# Reshaping a minibinder's interface with MmcQ

The target was the MmcQ protein from Lactobacillaceae: MVTRQTIFDYIEDNYGVKPEYTFKSYPKYAALKNLQGKWFGLVMNVPREKLGLSGTAEVDVLDVKIDPELGSILREQPAYLAGYHMNKDHWLTILLDQVDDQTALQLLDGSYQLVTKKGSRLS

The starting design was a 69-residue minibinder: EEELTEEEKEEIKAIKKKYLRIIIAMRKRYGASPFKDWLYYMVKKASNFEELEALWDLIMQEIEDEEAQ

The predicted pose of the binder on its target:
């Protein structure tokens, strides 16, 4: 299990950025953007039933950028949500109550590098 | 609670219609995905310019990522 606060502490300490709250109807949805304004993550509180899970309690999820082939492999595990169409999806949804800190932060860092490295190479 | 003029509400409706059409076109061109479905839902729920600006950034970033493949 990893908390959203652990995620937010990590991005501030390592990337120098803070979560941004832009969605009025979803005040806990937190955008994770690099210093160039590119999104590398999104933290949301979502009812379990909206994720195809049993119950109605809200759980925190983290969406990160990912290579679609790797994302397809990870979605075979219960901690990573299977979508309707798994191929060519550049985003992975991580159930934060089902992964440890190290795993979540490694995936987050991979997302940050994908987004930041791509922009850096083109500038 | 920010108050919007009737003119601003109509502008928001027009922007939402435009963004929804773009997301539909993205799904046809690049394929469906849970993220594109979430974008569609969020545009439908958006009620102010700040939310629409954030969603536009995401839409454009997704198009750029799809085109870079």
């Amino acid at each position: 299990m990893v908390t959203r606060q652990t995620i937010f502490d990590y991005i501030e300490d390592n990337y120098g950025v803070k979560p941004e709250y832009t969605f009025k109807s979803y005040p806990k949805y937190a955008a994770l953007k690099n210093l160039q304004g590119k999104w590398f993550g999104l933290v949301m509180n979502v009812p379990r039933e909206k994720l195809g899970l049993s119950g109605t309690a809200e759980v925190d999820v983290l969406d990160v950028k990912i290579d679609p082939e790797l994302g397809s492999i990870l979605r075979e595990q219960p901690a990573y949500l299977a979508g309707y169409h798994m191929n060519k999806d550049h985003w992975l949804t991580i159930l934060l109550d089902q992964v440890d800190d190290q795993t979540a932060l490694q995936l987050l860092d991979g997302s940050y590098q994908l987004v930041t490295k791509k922009g850096s190479r083109l500038s | 609670e920010e108050e919007l003029t009737e003119e601003e509400k109509e502008e928001i409706k027009a922007i939402k219609k435009k963004y929804l059409r773009i997301i539909i076109a993205m799904r046809k061109r690049y394929g469906a995905s849970p993220f594109k479905d979430w974008l569609y839902y969020m545009v439908k729920k958006a009620s102010n310019f700040e939310e629409l600006e954030a969603l536009w950034d995401l839409i454009m970033q997704e198009i750029e990522d799809e085109e870079a493949q």

The site combined target strands and loops rich in aromatic residues and lysines. The binder's second helix lay against target Tyr26, Tyr29, Leu42, Met44 and Trp91. Its third ran past target Phe23 and Trp39, then paired acidic side chains with target Lys38, Lys65 and Lys118.

All structures and outcomes were computed rather than measured, with each replacement's effect inferred from the predicted interface. Residues below are the binder's unless identified as the target's.

## Phenylalanine 35 to alanine

This variant was predicted to bind worse than the starting design. Phe35, early in the second helix, had rested against target Trp91, and with alanine the binder could not be placed reliably. A methyl group was probably too small to stand in for the ring.

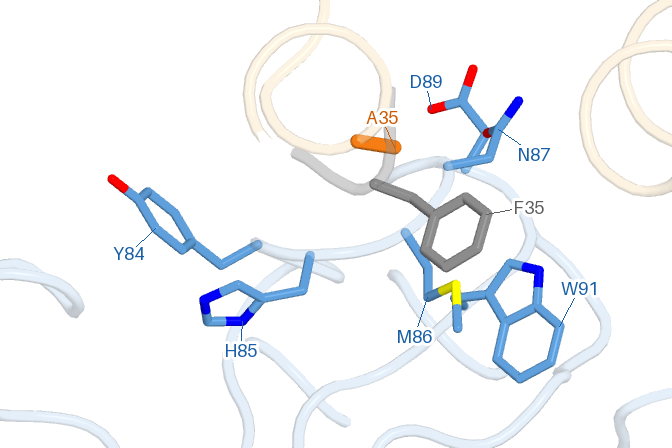
Phenylalanine 35 to alanine near target Tyr84, Met86 and Trp91, with the old side chain gray, the new one orange and target residues blue. In every panel, a dashed line is a polar contact in that particular model; the text goes by what most predictions agree on, which may be fewer bonds.

## Proline 34 to tyrosine

Tyrosine here was expected to leave affinity about the same. Pro34 had sat against target Gly83, whereas Tyr34 only grazed target Met86 and Asn87. The binder shifted: Phe35 traded target Trp91 for Met86, and Lys36 hydrogen-bonded to the target's Gly83 backbone. Gains and losses may have balanced, and proline stayed.

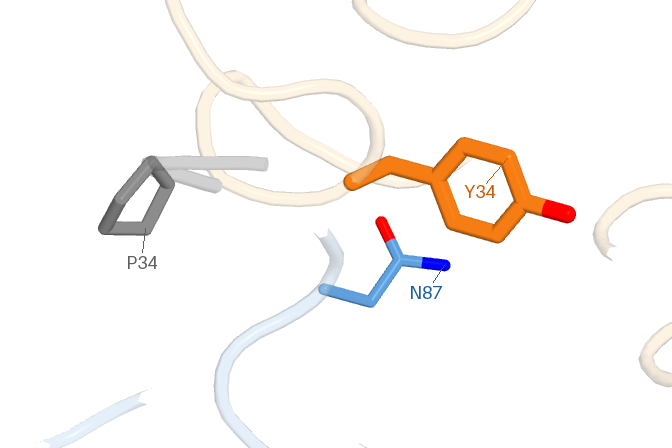
Proline 34 to tyrosine near target Asn87, with the old binder laid onto the new pose.

## Glutamine 61 to tryptophan

Predicted affinity was far lower than the starting design's. In the third helix, Gln61 had lain against target Lys38 and Trp39 and hydrogen-bonded to the latter's backbone. The variant had no dependable pose, suggesting that a bulky indole could not reproduce the slender amide's fit.

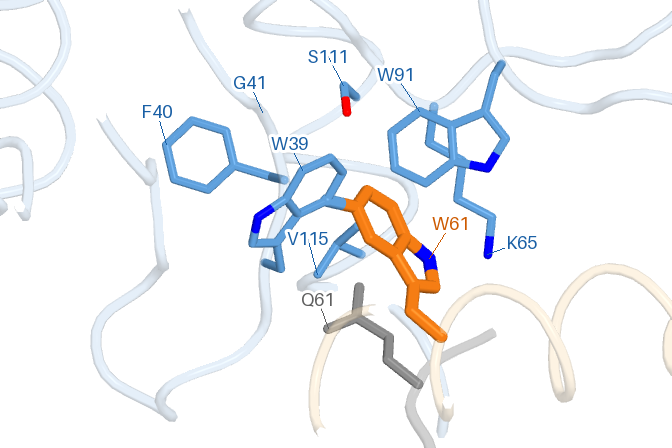
Glutamine 61 to tryptophan near target Trp39, Lys65 and Trp91.

## Alanine 32 to serine, phenylalanine 35 to tyrosine, glutamate 51 to leucine

Together these were a large setback for modelled binding, and the binder's placement became uncertain. Glu51 had hydrogen-bonded to the backbone of target Lys24 and Ser25, which a leucine side chain cannot do. That was one plausible cause, but hydroxyls were also added at position 35, by target Trp91, and position 32, which had brushed target His85.

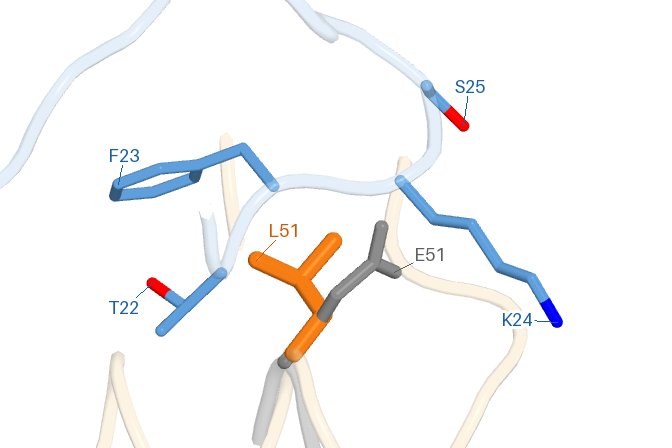
Glutamate 51 to leucine beside target Thr22, Phe23, Lys24 and Ser25.

## Alanine 54 to tryptophan, glutamine 61 to methionine, glutamine 69 to methionine

According to the prediction, this variant bound far worse than the start. No clear pose emerged. Ala54 had lightly touched target Thr22 and Trp39, where tryptophan may have lacked room. The methionines also removed the amides that had hydrogen-bonded to the target's Trp39 backbone and His90.

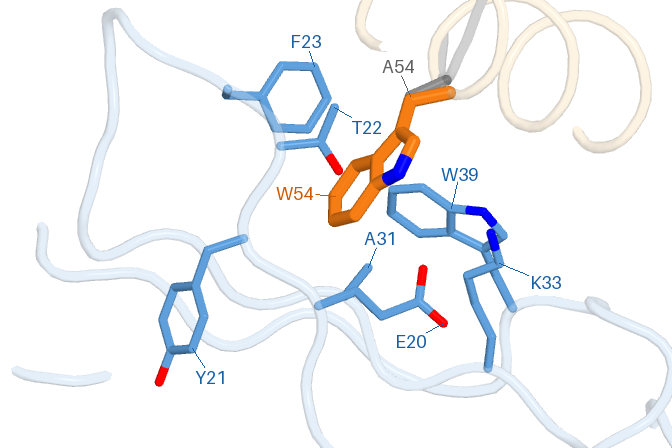
Alanine 54 to tryptophan among target Thr22, Phe23, Lys33 and Trp39.

## Glutamate 50 to methionine, alanine 54 to leucine, leucine 58 to proline

These replacements were expected to lower affinity sharply, and left the pose unresolved. Glu50 had contacted target Thr22, and Leu58 target Trp39. Proline lacks the backbone NH a helix needs, so I suspect it disrupted the third helix, although the larger residue at 54 could also have contributed.

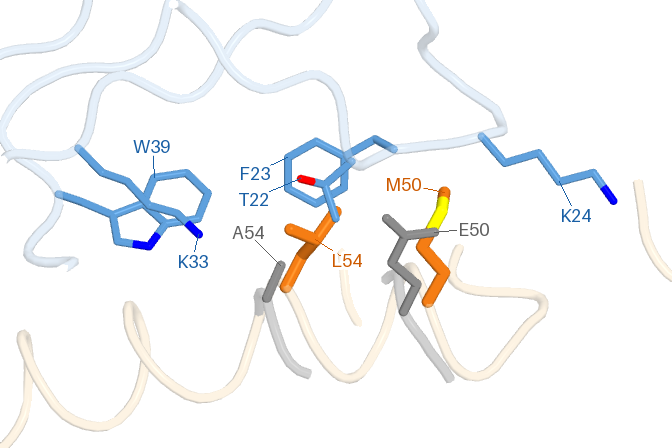
Alanine 54 to leucine and glutamate 50 to methionine near target Thr22, Phe23 and Trp39, with the variant laid onto the earlier pose.

## Tyrosine 30 to tryptophan, serine 33 to lysine, phenylalanine 35 to leucine

Computed affinity was similar to that of the starting design, which was retained. Position 30 stayed off the interface, while positions 33 and 35 let go of target Asp89 and Trp91. In a shifted pose, Trp38 met target Tyr84 and His85, and Lys45 met target Tyr26. This perhaps offset the losses, which included Glu62's salt bridge to target Lys65.

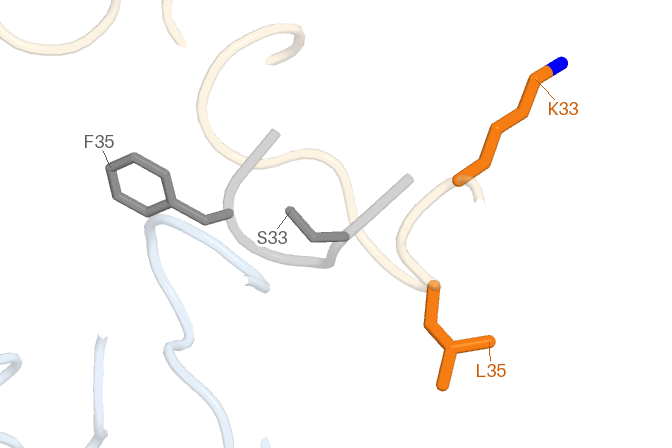
Phenylalanine 35 to leucine and serine 33 to lysine, with the old binder laid onto the new pose.

## Glutamate 1 to tyrosine, glutamate 50 to arginine, alanine 54 to glycine

This combination set predicted binding back severely, with no trustworthy placement. Glu1 had only skimmed target Lys24. Arginine reversed the charge beside target Thr22, and flexible glycine may have loosened the third helix, but their effects could not be separated.

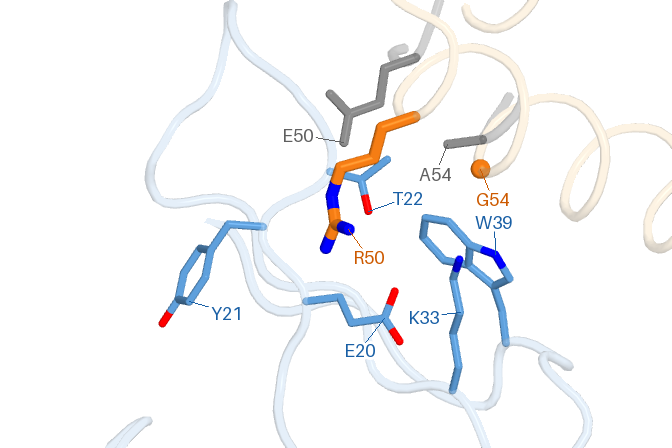
Alanine 54 to glycine and glutamate 50 to arginine near target Thr22, Lys33 and Trp39.

## Aspartate 57 to glutamate

The prediction had this variant binding better than the start. Asp57, in the third helix, had scarcely reached target Trp39. Glu57 hydrogen-bonded to it and formed a salt bridge with target Lys33, so one extra methylene apparently brought the same charge within range. Ala54 also settled against target Phe23 and Glu51 gained a hydrogen bond to target Ser25, while Tyr41 lost its bond to target Tyr26. This became the best design so far.

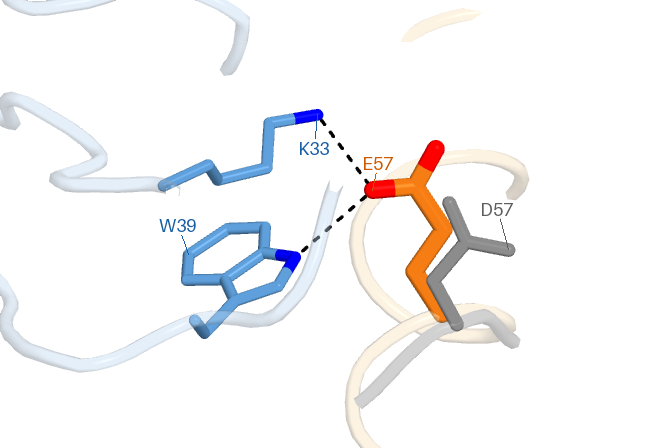
Aspartate 57 to glutamate beside target Lys33 and Trp39.

## Lysine 45 to leucine, alanine 54 to serine, glutamate 66 to leucine

Added to Glu57, these were expected to raise affinity. Ser54 preserved alanine's packing against target Phe23 and Trp39 and hydrogen-bonded to target Thr22, adding a polar contact with little bulk. Leu66 lay against target His90, which glutamate had hardly touched, while position 45 still only grazed target Tyr26. The contacts pointed to 54 and 66, but neither was tested alone. All three replacements were carried forward.

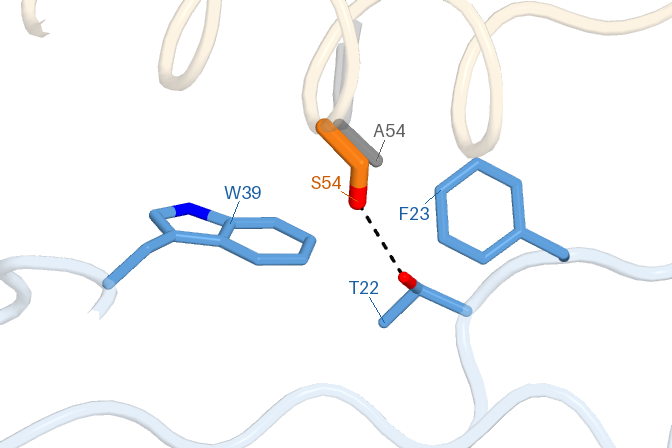
Alanine 54 to serine beside target Thr22, Phe23 and Trp39.

## Phenylalanine 35 to alanine, glutamate 50 to lysine, glutamine 69 to asparagine

Against the new best design so far, predicted affinity was lower. Lys50 still contacted target Thr22, but Ala35 lost target Trp91 and Asn69 lost target His90. The binder moved, drawing Pro34 off target Gly83 and Tyr84. Ala35 was the likeliest cause, having been unfavorable alone.

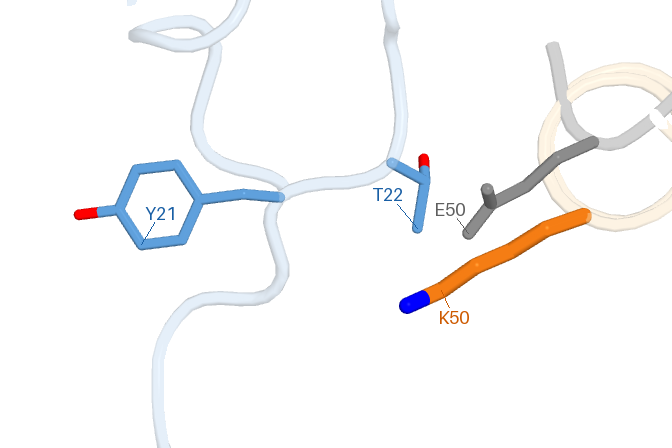
Glutamate 50 to lysine beside target Tyr21 and Thr22.

## Proline 34 to serine, tyrosine 41 to lysine, glutamine 69 to asparagine

These were a major setback for computed binding. The pose changed, separating position 34 from target Gly83 and Tyr84, and Phe35 from target Trp91. Lys41 hydrogen-bonded to target Tyr26, and Asn69 to target His90, but Lys41 also approached target Lys50. Lost packing and charge repulsion plausibly outweighed the new bonds.

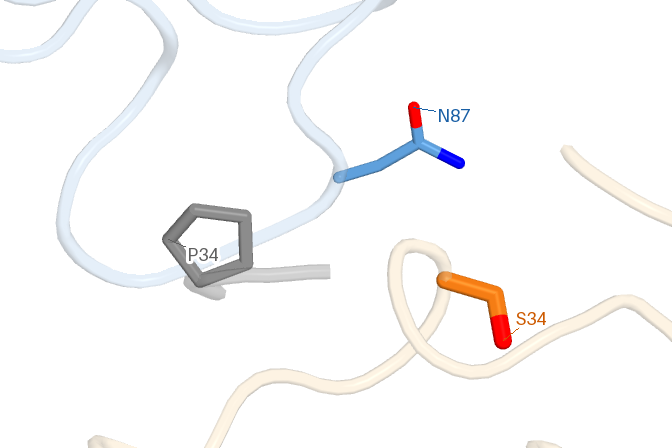
Proline 34 to serine near target Asn87, with the old binder laid onto the new pose.

## Proline 34 to phenylalanine, serine 54 to valine, leucine 55 to phenylalanine

This variant was predicted to bind far worse than the best design so far, and found no convincing pose. Valine removed the hydroxyl bonded to target Thr22, while the phenylalanines enlarged residues already touching target Gly83, Tyr84 and Phe23. Crowding was a reasonable guess.

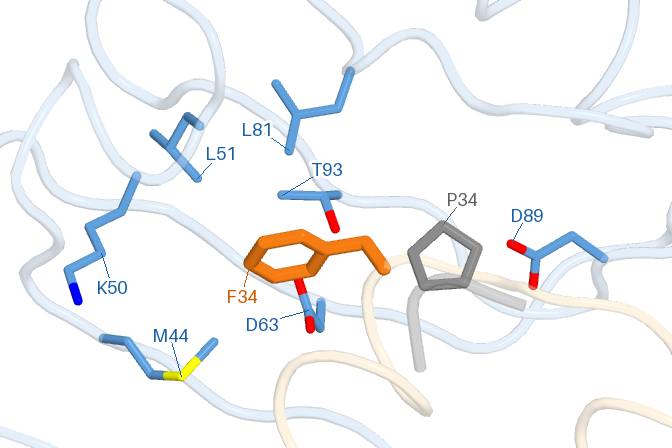
Proline 34 to phenylalanine near target Met44, Leu81 and Asp89.

## Glutamate 10 to alanine

This replacement was expected to leave affinity essentially intact, and was not kept. Position 10, in the first helix, made no lasting target contact with either side chain, which probably explained the indifference.

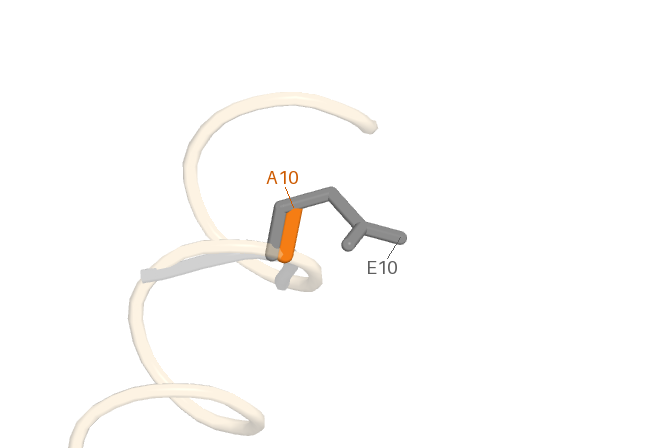
Glutamate 10 to alanine, with no target residue close enough to draw.

## Alanine 32 to leucine, phenylalanine 35 to lysine, asparagine 48 to tyrosine

Modelled affinity fell far below that of the best design so far. Tyr48 gained packing against target Lys24, but the binder shifted. Position 32 lost its contact with target Tyr84 and its backbone hydrogen bond to target Asn87, Lys35 left target Trp91, and Pro34 and Asp37 released target Tyr84. Added bulk and charge seemed to have dislodged this whole patch.

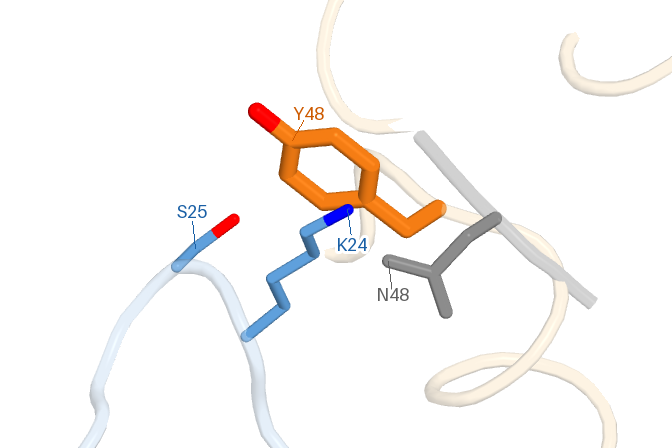
Asparagine 48 to tyrosine beside target Lys24 and Ser25.

## Glutamine 69 to asparagine

Alone, this was a neutral change for predicted binding, and glutamine stayed. The shorter amide at the binder's C-terminus still rested against target His90. The earlier losses in variants containing Asn69 therefore probably came from the accompanying replacements.

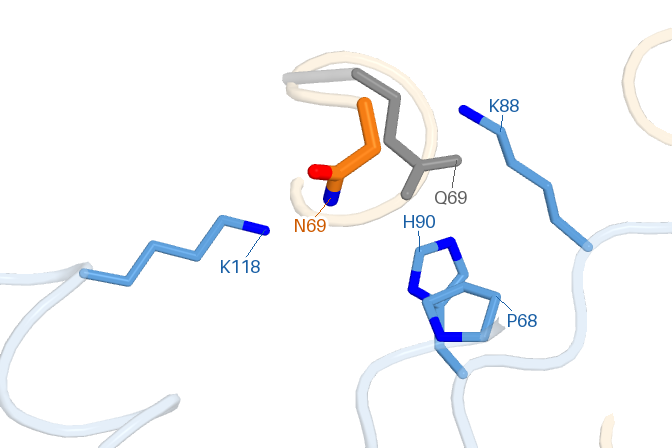
Glutamine 69 to asparagine near target Lys88, His90 and Lys118.

## Leucine 39 to lysine

According to the prediction, this variant bound far worse than the best design so far, and its pose was indeterminate. Leu39 had made no consistent target contact, so the interface offered no explanation. Perhaps it supported the second helix through internal packing that a charge disturbed.

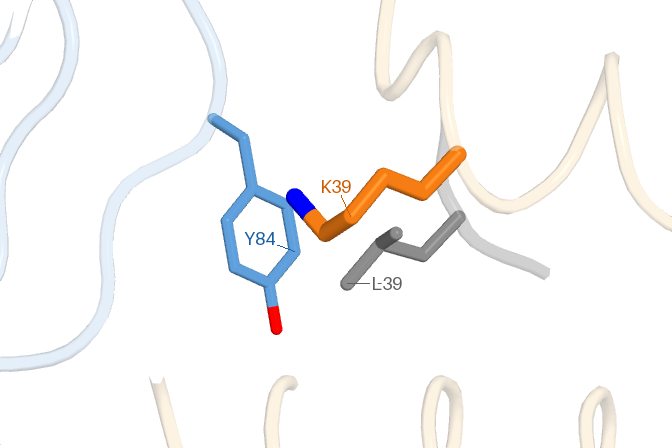
Leucine 39 to lysine, shown with target Tyr84.

## Glutamate 1 to leucine, phenylalanine 35 to proline, glutamate 51 to alanine

These were expected to reduce affinity greatly, and no reliable complex emerged. They removed the charge paired with target Lys24, the ring against target Trp91, and the carboxylate bonded to the target's Lys24 and Ser25 backbone. Any of those losses could have mattered.

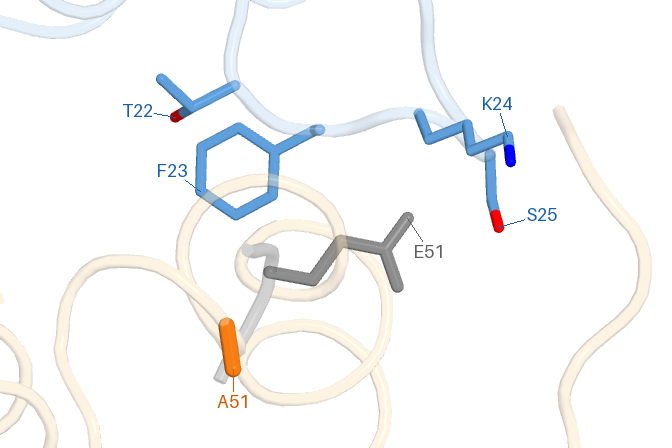
Glutamate 51 to alanine near target Phe23, Lys24 and Ser25, with the variant laid onto the earlier pose.

## Glutamine 69 to alanine

Predicted affinity was similar to that of the best design so far, which stood unchanged. Alanine made only glancing contact with target His90, suggesting that glutamine's packing there contributed little.

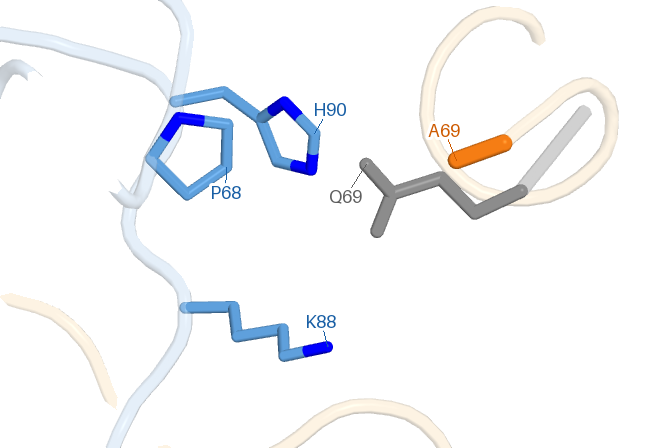
Glutamine 69 to alanine near target Pro68, Lys88 and His90.

## The final design and what MmcQ favors

The best design overall was: EEELTEEEKEEIKAIKKKYLRIIIAMRKRYGASPFKDWLYYMVKLASNFEELESLWELIMQEIEDLEAQ

It carried lysine 45 to leucine, alanine 54 to serine, aspartate 57 to glutamate and glutamate 66 to leucine. It was predicted to bind far better than the start, with a confidently modelled interface.

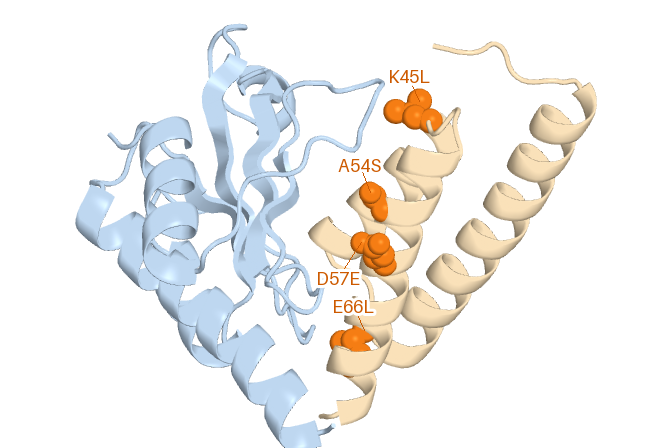
The final complex, with the target pale blue, the binder pale orange and side chains that differ from the start as orange spheres.

The predictions favor a third helix that combines packing with well-placed polar groups. The clearest cases are glutamate at 57, long enough to reach target Lys33 and Trp39, and glutamine at 61, bonding to the target's Trp39 backbone. Combined replacements suggest a small residue such as serine at 54, a carboxylate at 51, and leucines at 55, 58 and 66 against target Phe23, Trp39 and His90. Glu64 and Asp65 pair with target lysines, though neither was varied.

On the second helix, the predictions favor keeping Pro34 against target Gly83 and Tyr84, and Phe35 against target Trp91, although variants with Tyr34 or Leu35 held level in shifted poses. Trp38 and Met42, also never varied, supply further hydrophobic packing, while positions 10 and 69 appear tolerant. The predictions argue against alanine at 35, lysine at 39 and tryptophan at 61 and, less directly, against bulk at 54 or helix-breaking residues in the third helix.